Client: The target is a nonstructural protein from unclassified Microviridae, possibly just one domain of it, and the binder is a nanobody. Where do they meet?

Target sequence: MKLSIFVVKDRATDVFGQPMFLVSSGQAVRSFTDEINRQAEDNQLYRHPDDFDLYELGEFENEEGSFTTFAPRLVTRGKDVSLTFIGKN

Starting nanobody: QLQLVESGGGLVQPGGSLRLSCEASGSTDSISITAWYRQAPGKQRELVAWISSSGRISYADSVKGRFTISRDNAKNTVYLQMNSLRPEDTAIYYCAAISVWDGEISSHWGKGTPVTVSS

Folding the sequences together gives this model.
């Protein structure tokens, strides 16, 4: 089975977060969108959605134990899924 | 293509209730979040409540305890139950959705439904 590898990049620090292994980009975008919009004082994604973007890095195949990776590919920008940002006139 | 149609707005006295409906049609399986916004004359549009496809819900502080968002998947409809209405709740209420299709994200907006809370 192949899992896709997703990371959130903090553009302010130029650092990628911990990898997530998910079955599809749709699953990753939904999870990212939920976290971008989760209101909490300690949630930097909510507080600064324009600083965080979702990237895909490759795949992990669990029967062979192998990775296929590529240059980070932009999937979704945080500002494009922030309800606060998209609601501004 | 995704389309959203609001209904249920009207004139109501303070302390009254209204239920807004946002009926989605077209590519409704692509919806990741449905949200209600409101905009009073001369004010910025503000987020009121949202519900995700996974069932996560959030409310603006100004409406917590008074408003309830819910979803009926069989009807592709998201509701906003507004209780204990106040004059400051007067606004045009908009339904919006974030859709994810084939890796692409788009936002969609209804035309709005006016709500007036006045004695």
């Amino acid at each position: 089975m192949k899992l896709s590898i997703f990371v959130v990049k903090d553009r302010a620090t130029d650092v990628f977060g911990q990898p997530m292994f998910l079955v599809s980009s749709g699953q990753a975008v939904r999870s990212f969108t939920d976290e971008i919009n989760r209101q909490a004082e300690d949630n930097q994604l909510y507080r600064h959605p324009d600083d965080f973007d979702l990237y895909e890095l490759g795949e992990f195949e669990n029967e062979e134990g192998s990775f296929t990776t590529f240059a980070p590919r932009l999937v979704t920008r945080g500002k494009d899924v922030s309800l606060t940002f998209i609601g501004k006139n | 293509q995704l389309q959203l149609v609001e209904s249920g707005g009207g004139l109501v006295q303070p302390g009254g209730s209204l239920r807004l409906s946002c009926e989605a049609s077209g590519s409704t399986d692509s919806i990741s979040i449905t949200a209600w916004y409101r905009q009073a004359p001369g004010k910025q549009r503000e987020l009121v409540a949202w519900i995700s496809s996974s069932g996560r819900i959030s409310y603006a502080d100004s409406v917590k305890g008074r408003f309830t968002i819910s979803r009926d998947n069989a009807k592709n409809t998201v509701y906003l139950q507004m209780n204990s209405l106040r004059p400051e709740d007067t606004a045009i209420y908009y339904c919006a959705a974030i859709s994810v299709w084939d890796g692409e994200i788009s936002s969609h907006w209804g035309k709005g439904t006016p709500v007036t809370v006045s004695s």

Consultant: The site is mostly helical, taking in target residues from Ser25 to Gln39 and from Val75 to Asn89. It offers a hydrophobic patch around Leu83, along with the charged Arg30 and Asp34. All structures and outcomes here are computed, not measured. Numbering is sequential along each chain rather than following an antibody scheme. Each variant is compared with the reference, meaning the best design so far.

Client: What happens on changing the binder's tryptophan 50 to arginine, in CDR2?

Consultant: Predicted binding is far weaker. Trp50 rests against target Asn37 and Leu83, whereas with arginine the nanobody has no reliable placement. A flexible, charged chain is probably a poor substitute for a broad ring beside that leucine.

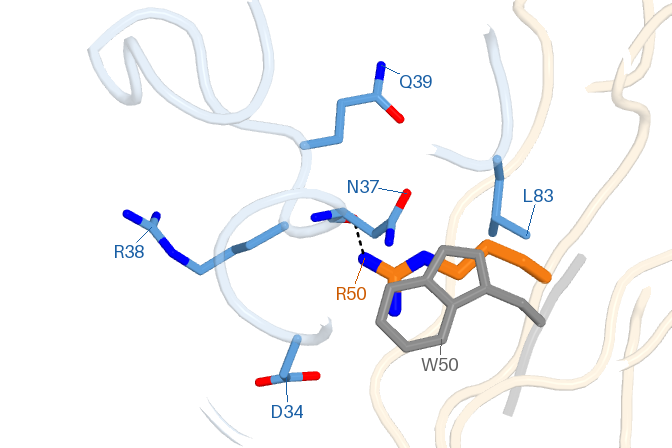
Tryptophan 50 to arginine, with the old side chain gray, the new one orange, and target residues including Asn37 and Leu83 blue. Here and below, any dashes link polar atoms that lie close in one sampled model; the description keeps to bonds found in a majority of the models.

Client: And isoleucine 33 to arginine, in CDR1?

Consultant: That is expected to hurt badly. The binder's Ile33 lies against target Thr33 and Leu83, and no dependable complex emerges once it is replaced. The likely cost is burying a charge on a largely nonpolar surface.

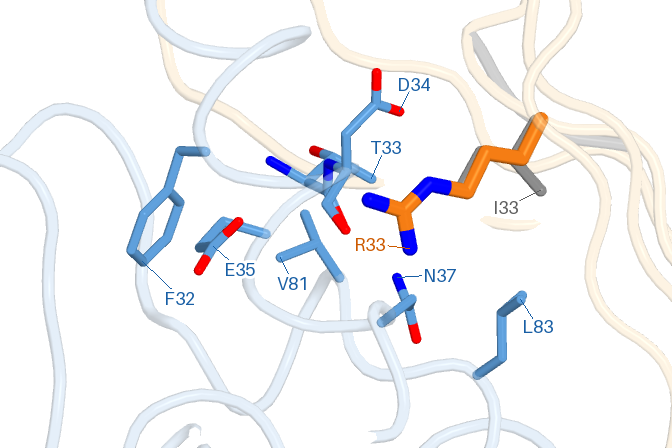
Isoleucine 33 to arginine, laid onto the reference pose, with target residues including Thr33, Asn37 and Leu83.

Client: What about serine 30 to glycine, also in CDR1?

Consultant: Predicted binding is about the same, so serine stays. It only grazes target Arg30, and glycine makes no lasting contact. The neighbouring binder Ile31 loses its backbone hydrogen bond to Arg30, apparently at little cost.

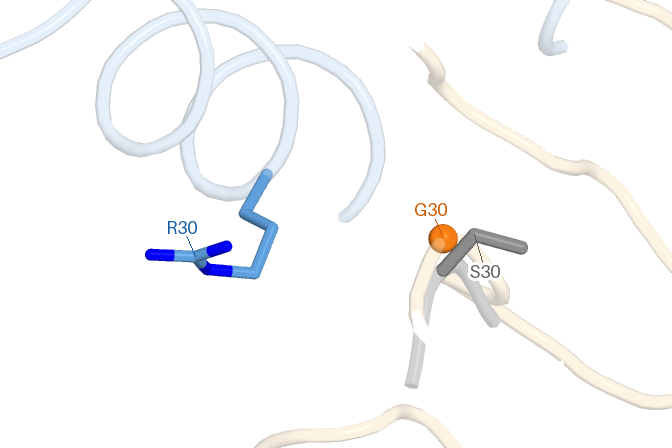
Serine 30 to glycine, with target Arg30.

Client: How does serine 52 to lysine fare in CDR2?

Consultant: It is predicted to impair binding severely. Ser52 just brushes target Asp34, so a positive charge might look attractive, yet the variant has no convincing bound position. There may be too little room for a long side chain.

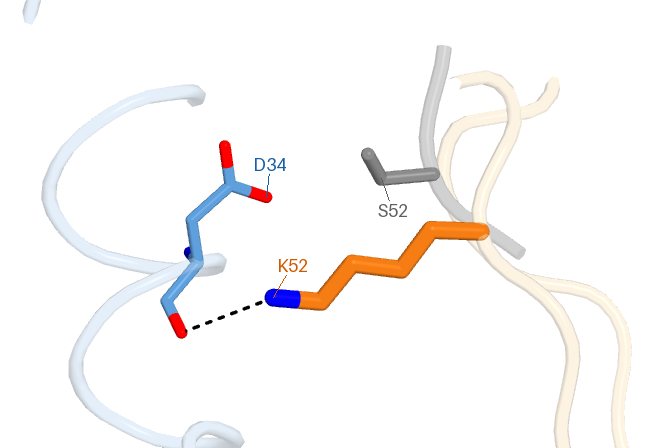
Serine 52 to lysine, with target Asp34.

Client: In CDR3, what does isoleucine 98 to arginine do?

Consultant: Predicted binding is much weaker. Ile98 nestles among target Val81, Leu83 and Ile86, and with arginine the binding arrangement becomes uncertain. Those hydrocarbon side chains offer nothing to compensate a charge, which plausibly explains the loss.

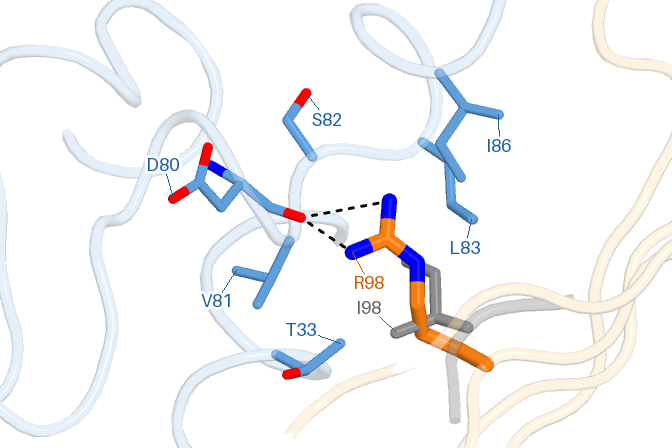
Isoleucine 98 to arginine, with target residues including Val81, Leu83 and Ile86.

Client: And isoleucine 31 to glutamine, in CDR1?

Consultant: This is expected to hurt, so the starting design remains the reference. Ile31 has a backbone hydrogen bond to target Arg30. Glutamine keeps no stable contact, and binder Asp29 loses its own backbone bond to Arg30 too. Since these are backbone interactions, the mutation may act by shifting the loop.

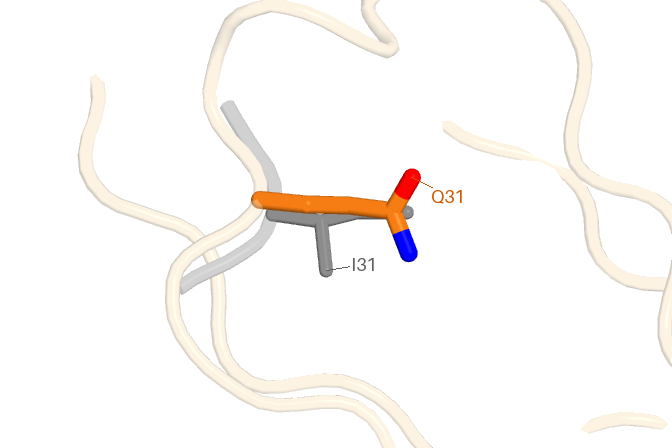
Isoleucine 31 to glutamine, with no target residue close enough to draw.

Client: What about arginine 56 to lysine, in CDR2?

Consultant: Predicted binding hardly changes. Arg56 sits near target Arg38, a like charge, while lysine leans on target Asp34 instead. The position remains positive, and the new contact brings no clear advantage.

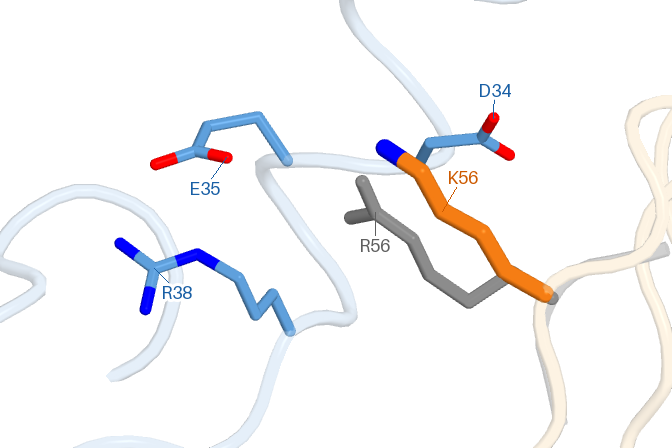
Arginine 56 to lysine, with target Asp34, Glu35 and Arg38.

Client: Suppose the charge goes, with arginine 56 to glutamine?

Consultant: That is expected to neither help nor hurt, and arginine stays. Glutamine removes the like-charge pairing with target Arg38 and only skims target Asp34, suggesting that the repulsion is a minor burden.

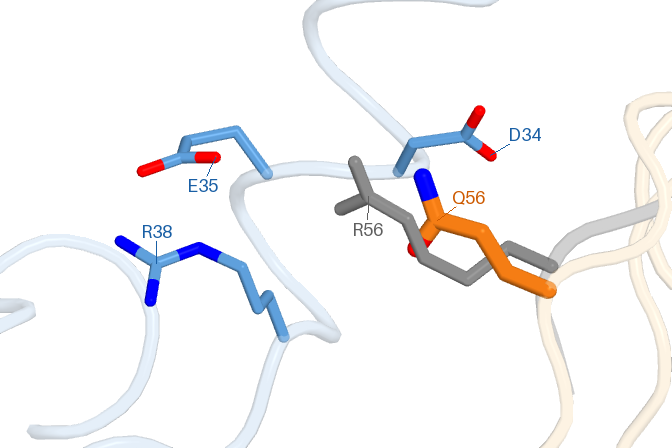
Arginine 56 to glutamine, with target Asp34, Glu35 and Arg38.

Client: What comes of isoleucine 105 to valine, in CDR3?

Consultant: It is predicted to improve binding, and this variant becomes the reference. Isoleucine touches target Val29, Thr76 and Val81, while valine, one carbon smaller, keeps only Val81. The contacts alone do not explain the gain.

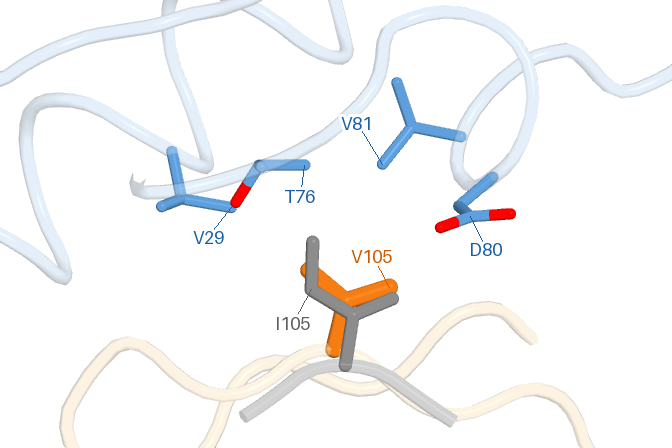
Isoleucine 105 to valine, with target Val29, Thr76, Asp80 and Val81.

Client: How about isoleucine 33 to leucine, in CDR1?

Consultant: Predicted binding holds level, so isoleucine is retained. In the current reference it meets target Thr33, Asn37 and Leu83, and leucine keeps Thr33 and Leu83. Taken with the arginine variant, this suggests that nonpolar character matters more here than exact branching.

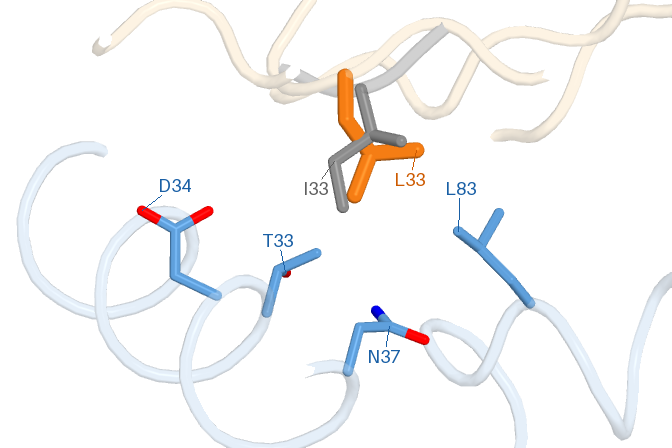
Isoleucine 33 to leucine, with target Thr33, Asp34, Asn37 and Leu83.

Client: And isoleucine 98 to phenylalanine, in CDR3?

Consultant: It is expected to hurt greatly. The ring still reaches target Leu83 and Ile86 but loses Val81. CDR1 is affected too: binder Asp29 and Ile31 lose their backbone bonds to target Arg30, and binder Ile33 parts from target Thr33. The bulkier side chain probably changes how the whole nanobody sits.

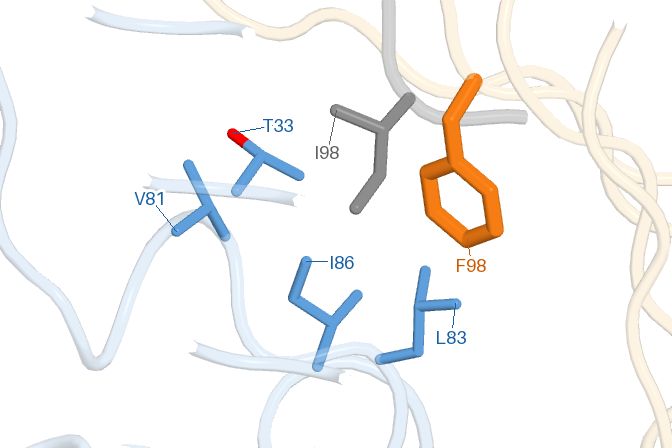
Isoleucine 98 to phenylalanine, with target Thr33, Val81, Leu83 and Ile86.

Client: What does serine 32 to leucine do in CDR1?

Consultant: Predicted binding is stronger, and Leu32 joins Val105 in the reference. Serine contacts only target Arg30, whereas leucine also covers target Val29, a hydrophobic match that may account for the gain. Elsewhere, binder Ser52 gains a hydrogen bond to target Asp34, binder Arg56 settles against that same aspartate, and binder Val105 reaches target Asp80. Binder Val100, however, loses touch with Val29.

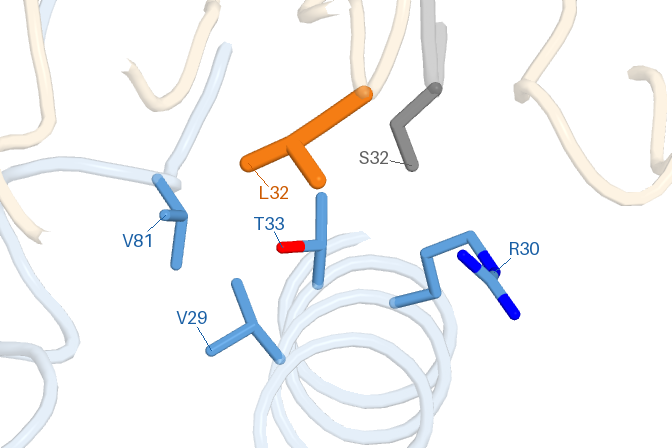
Serine 32 to leucine, with target Val29, Arg30, Thr33 and Val81.

Client: What about serine 52 to arginine, in CDR2?

Consultant: That is predicted to impair binding, so serine stays. Its hydrogen bond to target Asp34 gives way to simple packing. Binder Trp50 trades its packing on target Asn37 for a bond to that residue's backbone and a contact with target Gln39. Binder Leu32 moves from target Val29 to Thr33, which binder Ile33 loses. As with lysine, a long chain seems to fit poorly.

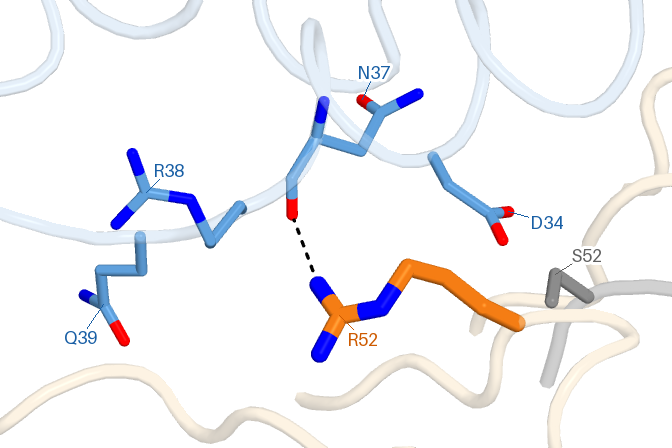
Serine 52 to arginine, with target Asp34, Asn37, Arg38 and Gln39.

Client: And serine 106 to glycine, in CDR3?

Consultant: No real change in binding is predicted, and the mutation is not kept. Neither residue consistently touches the target. The binder's framework Arg45 gains a hydrogen bond to the backbone of target Asn89, without evident benefit.

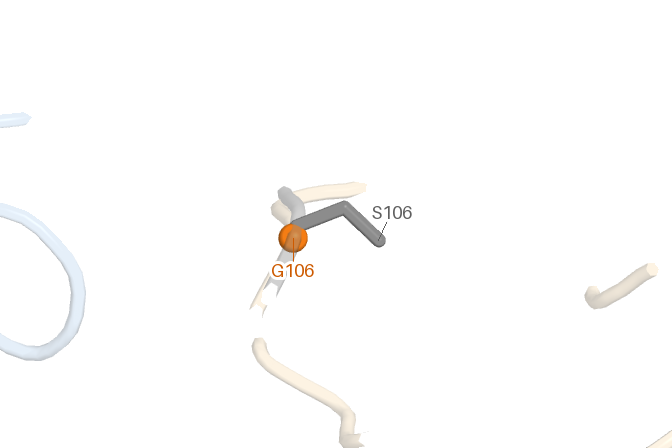
Serine 106 to glycine, with no target residue close enough to draw.

Client: How does isoleucine 98 to methionine fare?

Consultant: Predicted binding is far weaker, so Ile98 stays. Methionine keeps target Val81 and Leu83 but misses Ile86. Also lost are the contacts of binder Leu32 with target Val29 and binder Tyr37 with target Leu83 through packing, plus the hydrogen bond from binder Ser52 to target Asp34. With arginine, phenylalanine and methionine all disfavored, this CDR3 position appears to need isoleucine's compact, branched shape as well as its hydrophobicity.

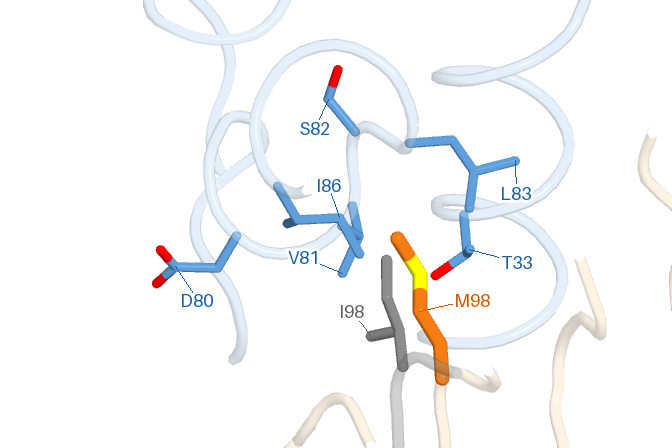
Isoleucine 98 to methionine, with target residues including Val81, Leu83 and Ile86.

Client: What happens with valine 100 to tyrosine, in CDR3?

Consultant: It is expected to help, and Tyr100 is carried into the reference. Valine has no persistent contact at this stage. Tyrosine reaches target Ser25, Gly26 and Val29 and hydrogen-bonds to Ser25. A flat ring with a polar tip probably suits this stretch of helix, where small residues leave room. Binder Leu32 also picks up target Thr33, and binder Val105 picks up target Thr76.

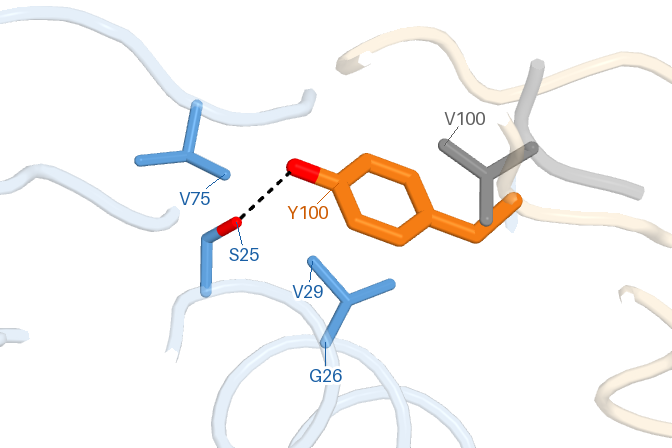
Valine 100 to tyrosine, with target Ser25, Gly26, Val29 and Val75.

Client: What if the earlier CDR3 mutation is reversed, valine 105 to isoleucine?

Consultant: Predicted binding is essentially unchanged, and valine stays. Both side chains now contact target Thr76, Asp80 and Val81. Valine's earlier advantage therefore seems to depend on its surroundings, which now include binder Leu32 and Tyr100.

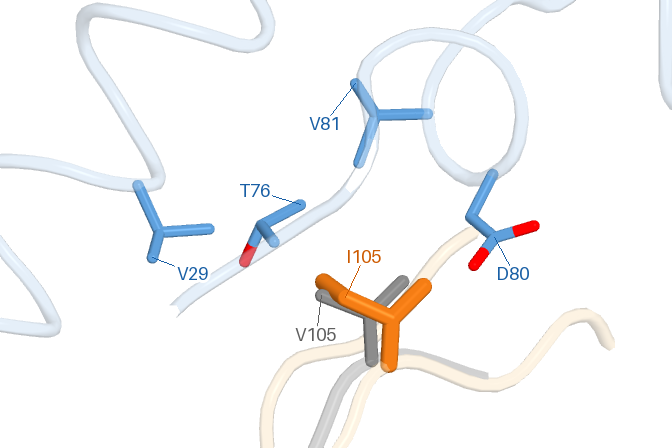
Valine 105 to isoleucine, with target Val29, Thr76, Asp80 and Val81.

Client: And threonine 28 to tryptophan, in CDR1?

Consultant: The expected effect is neutral, so threonine remains. Neither residue holds a contact with the target, and the large ring presumably has nothing within reach to cover.

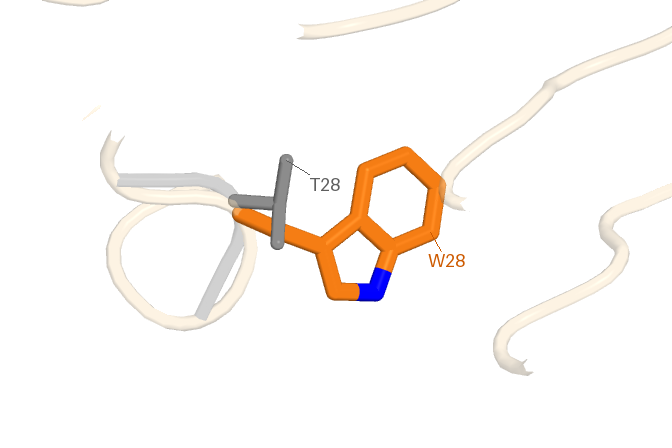
Threonine 28 to tryptophan, with no target residue close enough to draw.

Client: What does arginine 56 to lysine do in this reference?

Consultant: Predicted binding stays about level, and arginine is kept. Arg56 lies against target Asp34 and the like-charged Arg38. Lysine leaves Arg38 and forms a salt bridge with Asp34. That looks favorable, but the cost of taking water away from both charges may offset their attraction.

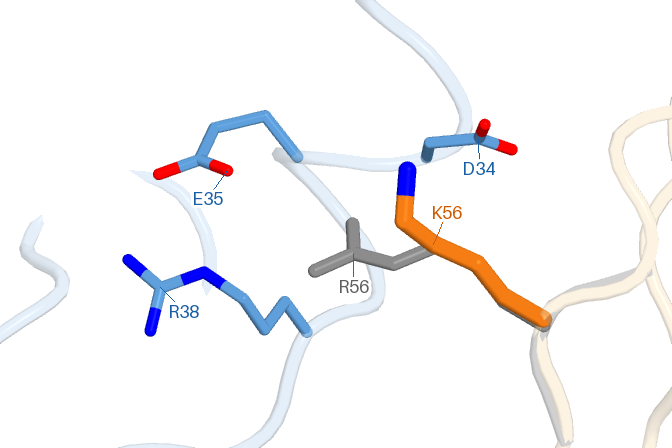
Arginine 56 to lysine, with target Asp34, Glu35 and Arg38.

Client: Which design comes out best overall?

Consultant: The one combining isoleucine 105 to valine, serine 32 to leucine and valine 100 to tyrosine. Its predicted binding is far stronger than the starting design's, and its interface is modelled with confidence.

Final nanobody: QLQLVESGGGLVQPGGSLRLSCEASGSTDSILITAWYRQAPGKQRELVAWISSSGRISYADSVKGRFTISRDNAKNTVYLQMNSLRPEDTAIYYCAAISYWDGEVSSHWGKGTPVTVSS

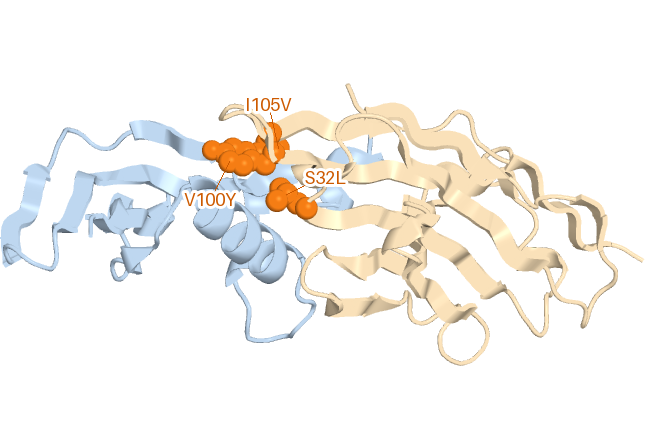
The whole final complex, with the target pale blue, the binder pale orange and the side chains that differ from the start as orange spheres.

Client: So what does this target want from a binder?

Consultant: The predictions favor a snug hydrophobic cradle around target Leu83. On the binder, that means isoleucine at 98, tryptophan at 50, and isoleucine or leucine at 33. Binder Ala35, Tyr37, Leu47 and Trp109 complete the cover over target Leu83, Ile86 and Gly87, although no variant tests them.

Along the target helix that includes Ser25 to Thr33, they favor leucine at binder position 32 and tyrosine at 100. Valine suits 105, with isoleucine comparable once those two are present. In CDR2, small polar side chains supply hydrogen bonds: Ser52 and Ser54 to target Asp34, and Ser53 to target Arg30, though only position 52 is varied.

The mutations to avoid are arginine at 33, 50 or 98, phenylalanine or methionine at 98, long positive side chains at 52, and glutamine at 31. Those tried at 28, 30, 56 and 106 make little predicted difference. Overall, the predictions favor well-fitted nonpolar contact over added charge pairs.